A tryptophan on a helix of the target, a Rap1a/Tai family immunity protein from Roseibium, sits in the middle of the site reviewed here, with a second tryptophan and a pair of acidic residues nearby. The binder is a nanobody. All structures and effects on binding described here are computed predictions, not laboratory measurements.

Target sequence: MRTFGLAVAACALVTLMDAKPAHALSGNDLFSACQYGRPVSKDVCYGYVVGALAQISAGRQQAQRDGTDYPWNICISNEYSYKQYVELFVAYLGDNKAQRHIDASWLFLSAMEDAIPCN

Starting nanobody: EVQLVESGGGVVQPGGSLRLSCAASGFSFAISRMYWYRQAAGIERELIASIGSSGRTDYVDSVKGRFTISRDNSENTMYLQMNSLRAEDTGLYYCAAKMPVLYLPVLYWGQGTLVTVSS

Predicted structure:
Amino acid sequence: MRTFGLAVAACALVTLMDAKPAHALSGNDLFSACQYGRPVSKDVCYGYVVGALAQISAGRQQAQRDGTDYPWNICISNEYSYKQYVELFVAYLGDNKAQRHIDASWLFLSAMEDAIPCN
Amino acid sequence: EVQLVESGGGVVQPGGSLRLSCAASGFSFAISRMYWYRQAAGIERELIASIGSSGRTDYVDSVKGRFTISRDNSENTMYLQMNSLRAEDTGLYYCAAKMPVLYLPVLYWGQGTLVTVSS
Repeated sequence: MRTFGLAVAACALVTLMDAKPAHALSGNDLFSACQYGRPVSKDVCYGYVVGALAQISAGRQQAQRDGTDYPWNICISNEYSYKQYVELFVAYLGDNKAQRHIDASWLFLSAMEDAIPCN
Repeated sequence: EVQLVESGGGVVQPGGSLRLSCAASGFSFAISRMYWYRQAAGIERELIASIGSSGRTDYVDSVKGRFTISRDNSENTMYLQMNSLRAEDTGLYYCAAKMPVLYLPVLYWGQGTLVTVSS
């Protein structure tokens, strides 16, 4: 076990194969952050939404380069402001109270697929 | 464990009606987009209808006006009301659920229920 820096990294590689972060934000975290008027809460809310939209855009571009279908039916529009995307997400979270403990990423993807499909 | 169980298939004459059900368990049904696919013998499985978590529906042209997809989130059940059935509607009908695994969408499938439209 002496090919290592990498062999000890095999335990790290096992932990890296668990791609889920230790503290994933929930729908409750984002529901709270997006509704409070404090600057820190607004930064968390807008930062999450901007980041999630950027990840969707990047994934779509990568699928186009790879010649594959992007698996989410979400088409981001330049006509919407970031405030409108936040409003869509908050409305979805309000309508799905019993599911707000779920990871915010799943809730956001579900919300956008319903609100802004590509058709 | 994700489970999807279709029911309601059977033999019906042309012009008749059937109502399919898909009972779901083992995942967050209320925030998952749900799908009906059908497969005729020797043909690839085709999407025919889908319904989002907010109840927004999409249909392929060949079933528009004849089929109605619906969901009951309190019962974790999706339905397909099929009216004005035609011989070409004969096939195995599958329900499917979309949910993220490691940020990628995965479709989970039922076993299928057989619909036979015979004249």

Numbering runs sequentially along each chain, not by an antibody scheme. At the start, the binder's CDR1 and CDR3 share the central tryptophan, target W106. CDR3 also meets target W72 and E113, while CDR2 gathers around target D114. Each candidate is made from the best design so far, called the parent, and compared with it.

## Candidate 1: K98Y+P105W

If the binder is given K98Y+P105W, it is predicted to bind the target far worse. In the parent's CDR3, K98 forms a salt bridge with target E113, hydrogen-bonds to the backbone of target P71 and lies against target W72. Binder P105 rests on the same P71 and W72. The candidate cannot be placed reliably, and neither change can be blamed alone. Both are dropped.

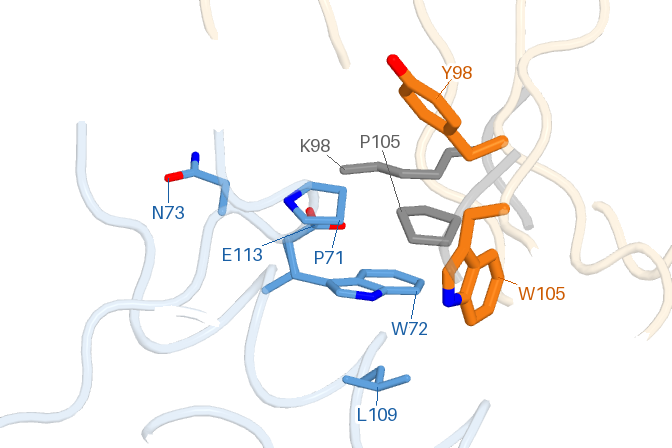
K98Y+P105W laid onto the parent's pose near target P71, W72 and E113, with old side chains gray, new ones orange and target residues blue. These views use one predicted model apiece and draw its polar contacts as dashes; the description keeps to bonds found in a majority of the models.

## Candidate 2: P100Y

The binder bearing P100Y outperforms the parent in predicted binding. Proline at this CDR3 position touches target W72 and W106. Tyrosine keeps both and also reaches target S105 and L109, so its ring probably covers more of this largely nonpolar patch. P100Y is carried forward.

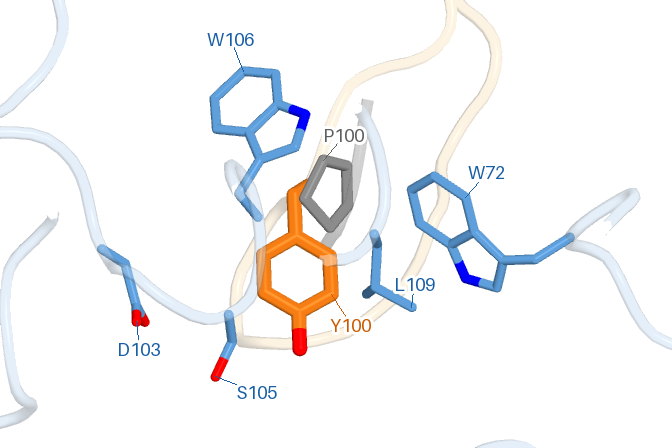
P100Y among target W72, S105, W106 and L109.

## Candidate 3: G52N

The change is G52N, and the computed verdict is strongly destabilizing for binding. G52, in CDR2, only grazes target D114, and the asparagine version has no dependable placement. So slight a contact does not explain the loss, though there may be no room here for a side chain. Glycine stays.

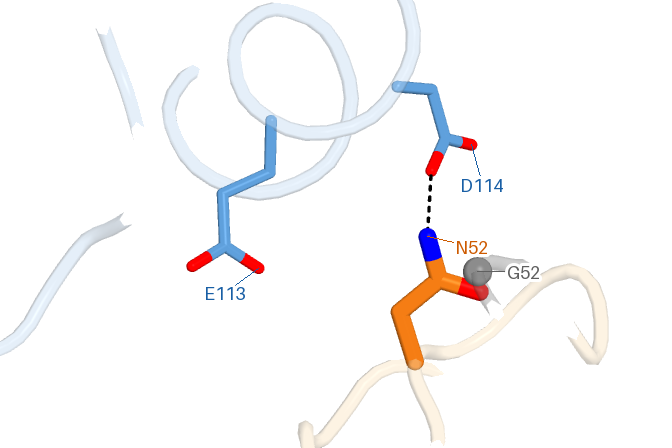
G52N beside target E113 and D114.

## Candidate 4: I31F

The predicted consequence of I31F is greatly weakened binding. I31, in CDR1, nestles among target Q99, I102, W106 and L107, and its backbone hydrogen-bonds to target S110. With phenylalanine, no clear binding mode emerges. Both residues are hydrophobic, so the likely trouble is a ring too large for the space. The parent keeps I31.

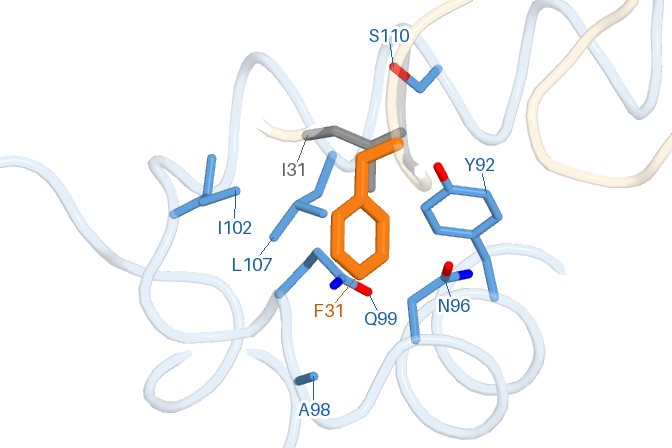
I31F laid onto the parent's pose among target Q99, I102, L107 and S110.

## Candidate 5: R56W+P105V

R56W+P105V, compared with the parent, is predicted to reduce affinity sharply. R56, in CDR2, hydrogen-bonds to the backbone of target E113 and D114 and leans on target P117, while binder P105 sits against target P71 and W72. The new complex is too uncertain to read, and this pair alone cannot apportion the loss. Neither change is kept.

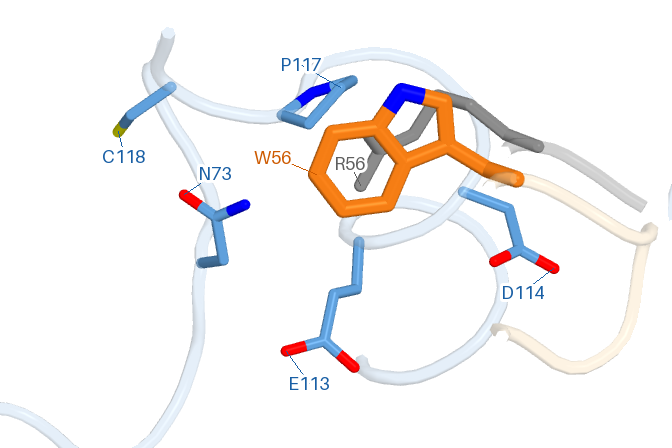
R56W near target E113, D114, P117 and C118.

## Candidate 6: R56W

Given R56W alone, the binder is expected to bind far worse. It again lacks a reliable placement, so this change does the damage even without P105V. A plausible reason is that a rigid indole cannot reach the backbone of target E113 and D114 as flexible arginine does. R56 stays.

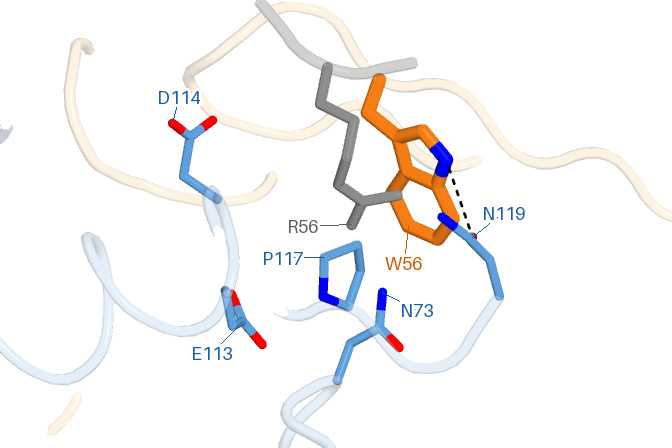
R56W near target N73, E113, D114 and P117.

## Candidate 7: K98L

The binder bearing K98L falls far below the parent in predicted binding. Leucine could in principle still lie against target W72, but it has no amine for target E113 or the P71 backbone. Losing those bonds may be why the candidate finds no convincing position. The change is dropped.

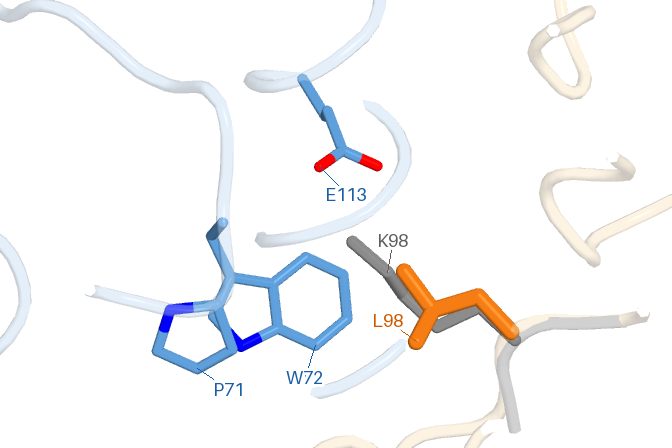
K98L laid onto the parent's pose beside target P71, W72 and E113.

## Candidate 8: Y100F

For Y100F, the computed verdict is stabilizing for binding. Phenylalanine touches the same target residues as tyrosine: W72, S105, W106 and L109. Elsewhere, binder S28 now meets target W106, and binder Y103 gains a hydrogen bond to target D103. The hydroxyl seems unnecessary, and removing it may spare the cost of burying a polar group or let the loops settle closer. F100 is carried forward.

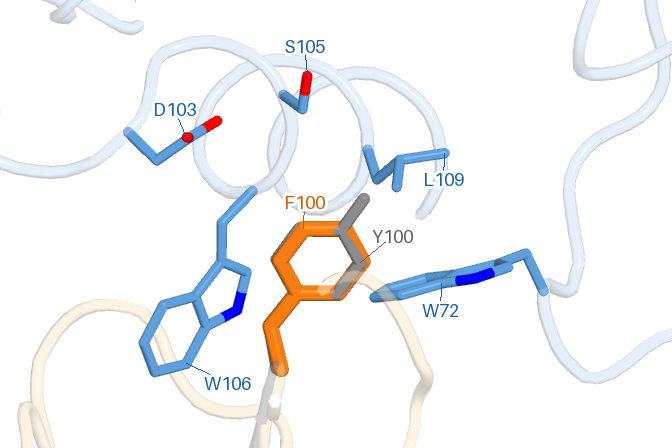
Y100F among target W72, S105, W106 and L109.

## Candidate 9: A30F+S53R

The modelled consequence of A30F+S53R is much weaker binding. A30, in CDR1, touches target Q99, and S53, in CDR2, hydrogen-bonds to target Y92 and D114. No trustworthy arrangement is found once both small residues become large. Crowding is a reasonable guess, but either change could be responsible, and both are dropped.

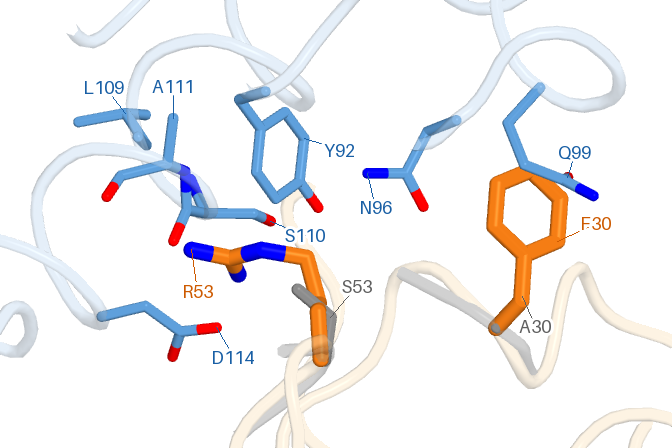
A30F+S53R laid onto the parent's pose near target Y92, Q99 and D114.

## Candidate 10: P105F

Relative to the parent, P105F is predicted to lower affinity greatly. The binder's compact proline fits against the target loop at P71 and W72, whereas the phenylalanine version cannot be docked with confidence. The ring may be too bulky, or CDR3 may need proline's rigidity. P105 stays.

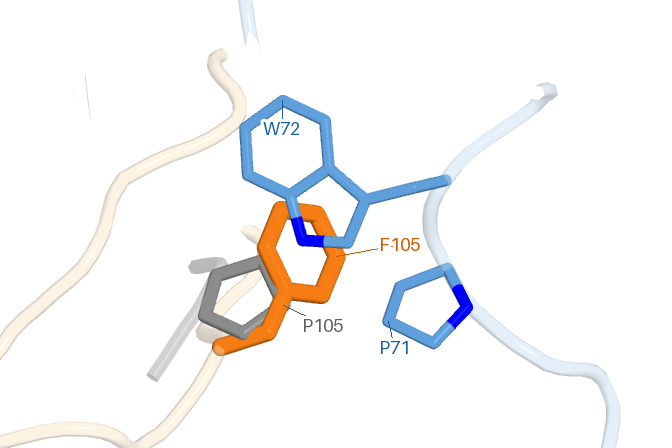
P105F beside target P71 and W72.

## Candidate 11: R56K

With R56K, the binder is expected to bind the target worse. Lysine keeps the charge but only brushes target D114 and A115, giving up arginine's hydrogen bonds to the target backbone and its contact with target P117. Binder S54 also loses its packing against target D114. Charge alone appears insufficient, which points to arginine's reach and forked guanidinium group. The parent is unchanged.

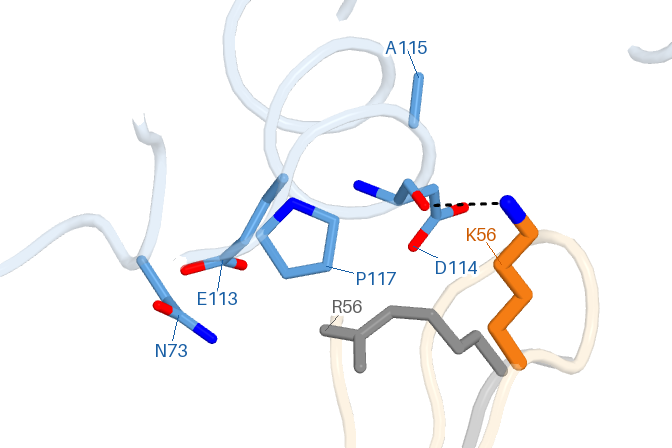
R56K near target E113, D114, A115 and P117.

## Candidate 12: S28P+S54T

The binder bearing S28P+S54T is predicted to outperform the parent. In CDR1, P28 keeps serine's contact with target W106 and adds target I102. In CDR2, T54 retains the hydrogen bonds to target D114 and, with its extra methyl, now meets target Y92. Binder R56 gains packing against D114, while binder S53 loses its side-chain hydrogen bond to it. Added nonpolar contact may explain the gain, but neither change can be credited alone. Both are carried forward.

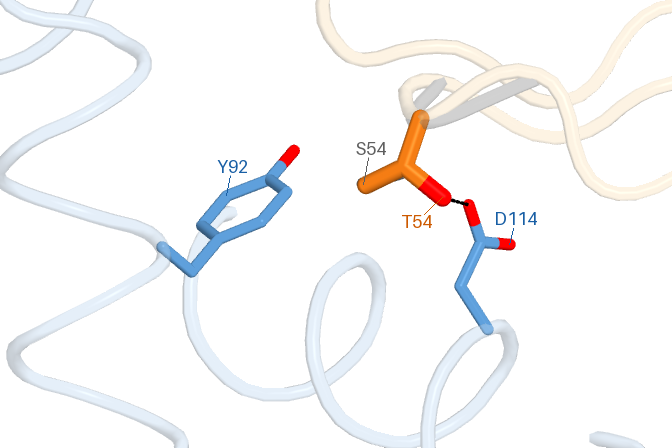
S54T beside target Y92 and D114.

## Candidate 13: Y103R

The change is Y103R, and the computed verdict is roughly neutral for binding. Y103, in CDR3, hydrogen-bonds to target D103 and lies against it and target S105. Arginine instead makes a salt bridge with D103 and a hydrogen bond to S105, but binder R56 loses its bonds to the backbone of target E113 and D114. Gains and losses may cancel. The parent keeps Y103.

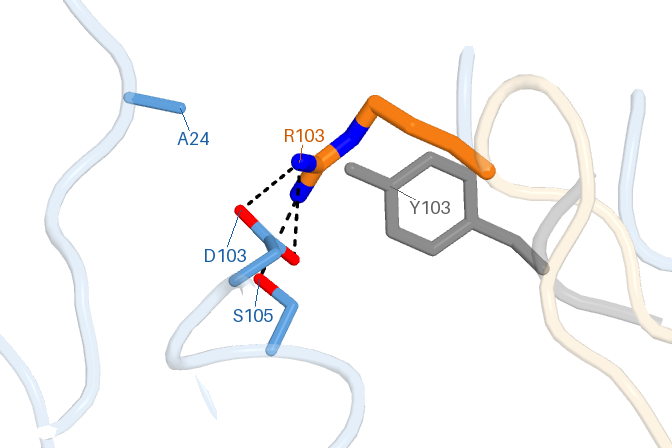
Y103R near target A24, D103 and S105.

## Candidate 14: F100P

The predicted consequence of F100P is weakened binding. The restored proline still touches target W72 and W106 but no longer reaches target S105 or L109. Binder Y103 also trades its contacts with target D103 for a backbone hydrogen bond to target W72. This supports the idea that an aromatic ring covers the patch better, and F100 stays.

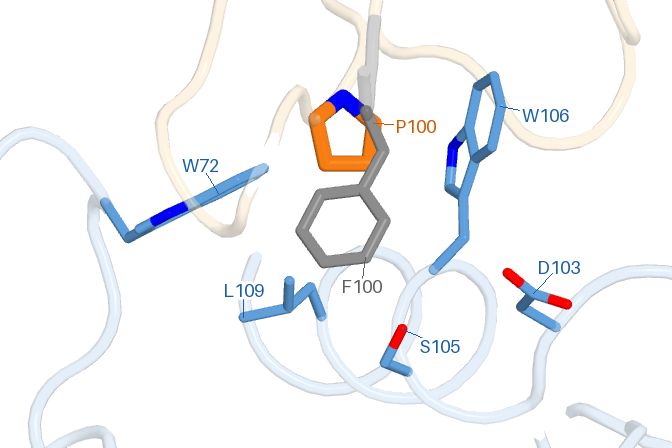
F100P among target W72, S105, W106 and L109.

## Candidate 15: T54H+F100I

T54H+F100I, compared with the parent, is predicted to cut affinity severely. The candidate's position on the target is unresolved. Histidine may not fit where threonine meets target Y92 and D114, and isoleucine may cover the target's tryptophans less well than a flat ring. The two effects cannot be separated, and neither change is kept.

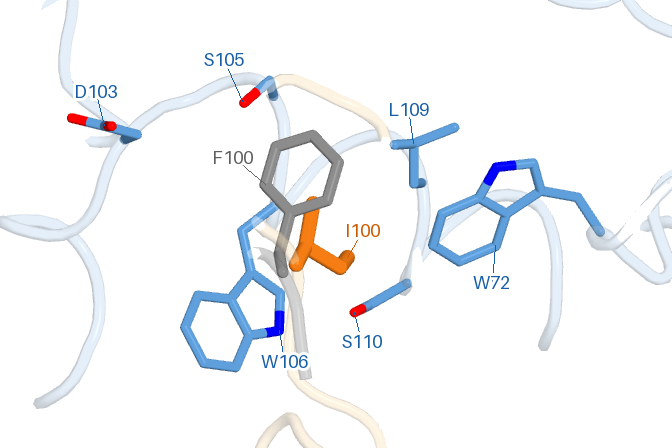
F100I among target W72, W106, L109 and S110.

## Candidate 16: K98F

If the binder is given K98F, it is expected to bind far worse. An aromatic ring might seem a good partner for target W72, yet no reliable complex results. Like leucine, phenylalanine cannot bond to target E113 or the P71 backbone, which may matter more. K98 stays.

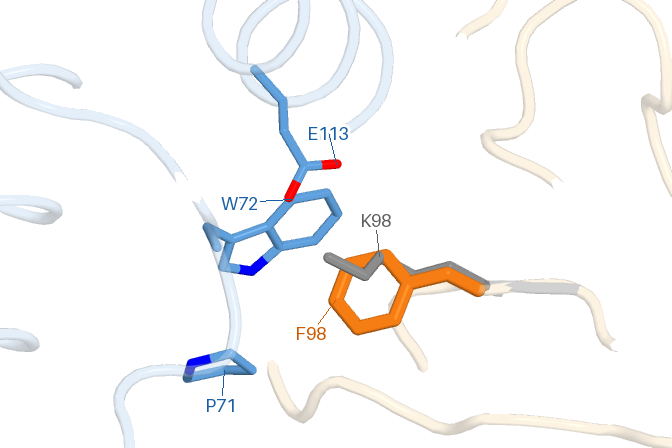
K98F laid onto the parent's pose beside target P71, W72 and E113.

## Candidate 17: K98M

The binder bearing K98M underperforms the parent by a wide margin in the prediction. Methionine is unbranched and flexible like lysine, yet it too leaves the binding mode uncertain. That argues against bulk as the whole explanation and points to the charged amine, lysine's link to target E113 and P71. The change is dropped.

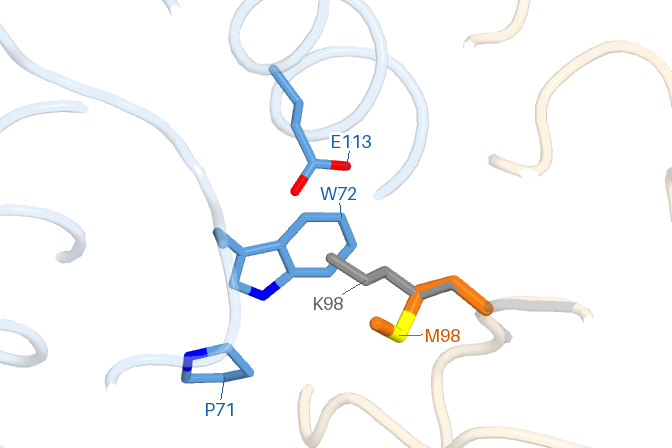
K98M laid onto the parent's pose beside target P71, W72 and E113.

## Candidate 18: P28F

For P28F, the computed verdict is destabilizing for binding. Phenylalanine touches target I102 and W106 just as proline does, so the contacts do not explain the difference. Proline may help hold CDR1 in shape, and it stays.

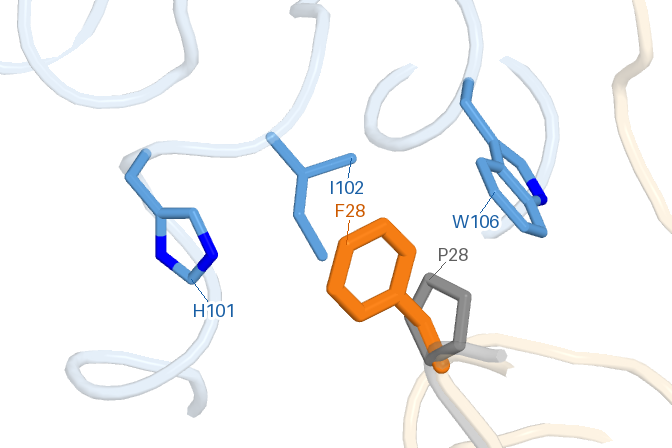
P28F near target H101, I102 and W106.

## The best design and what the target wants

Candidate 12 is the best overall. It differs from the start by S28P+S54T+P100F, has a confidently modelled interface, and is predicted to bind far better than the starting nanobody.

Final sequence: EVQLVESGGGVVQPGGSLRLSCAASGFPFAISRMYWYRQAAGIERELIASIGSTGRTDYVDSVKGRFTISRDNSENTMYLQMNSLRAEDTGLYYCAAKMFVLYLPVLYWGQGTLVTVSS

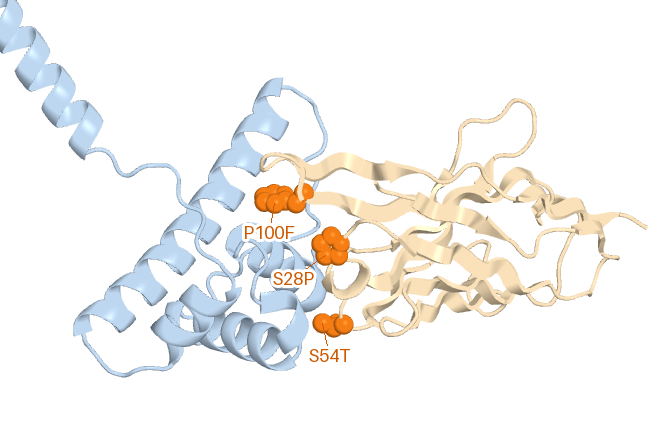
The whole final complex, with the target pale blue, the binder pale orange and the side chains of S28P+S54T+P100F as orange spheres.

The predictions favor closely fitted nonpolar side chains around target W106. Binder position 100 does best with an aromatic ring spanning target W72, S105, W106 and L109, with phenylalanine ahead of tyrosine and both ahead of proline. In the binder, I31, P28 and P105 are each preferred to phenylalanine, so more hydrophobic bulk is no general recipe.

Around target E113 and D114, the predictions favor particular polar groups on the binder: lysine at 98, arginine at 56, and small hydroxyl residues at 53 and 54 next to glycine at 52. The evidence for 53 and 54 comes only from paired changes. Binder R33, which forms a salt bridge with target D114, and binder M99, which touches target W106, are untested. Binder position 103 accepts tyrosine or arginine about equally.

The changes to avoid, on these predictions, are removing the charge from binder K98, replacing binder R56 even with lysine, and putting larger side chains at binder positions 28, 31, 52 and 105.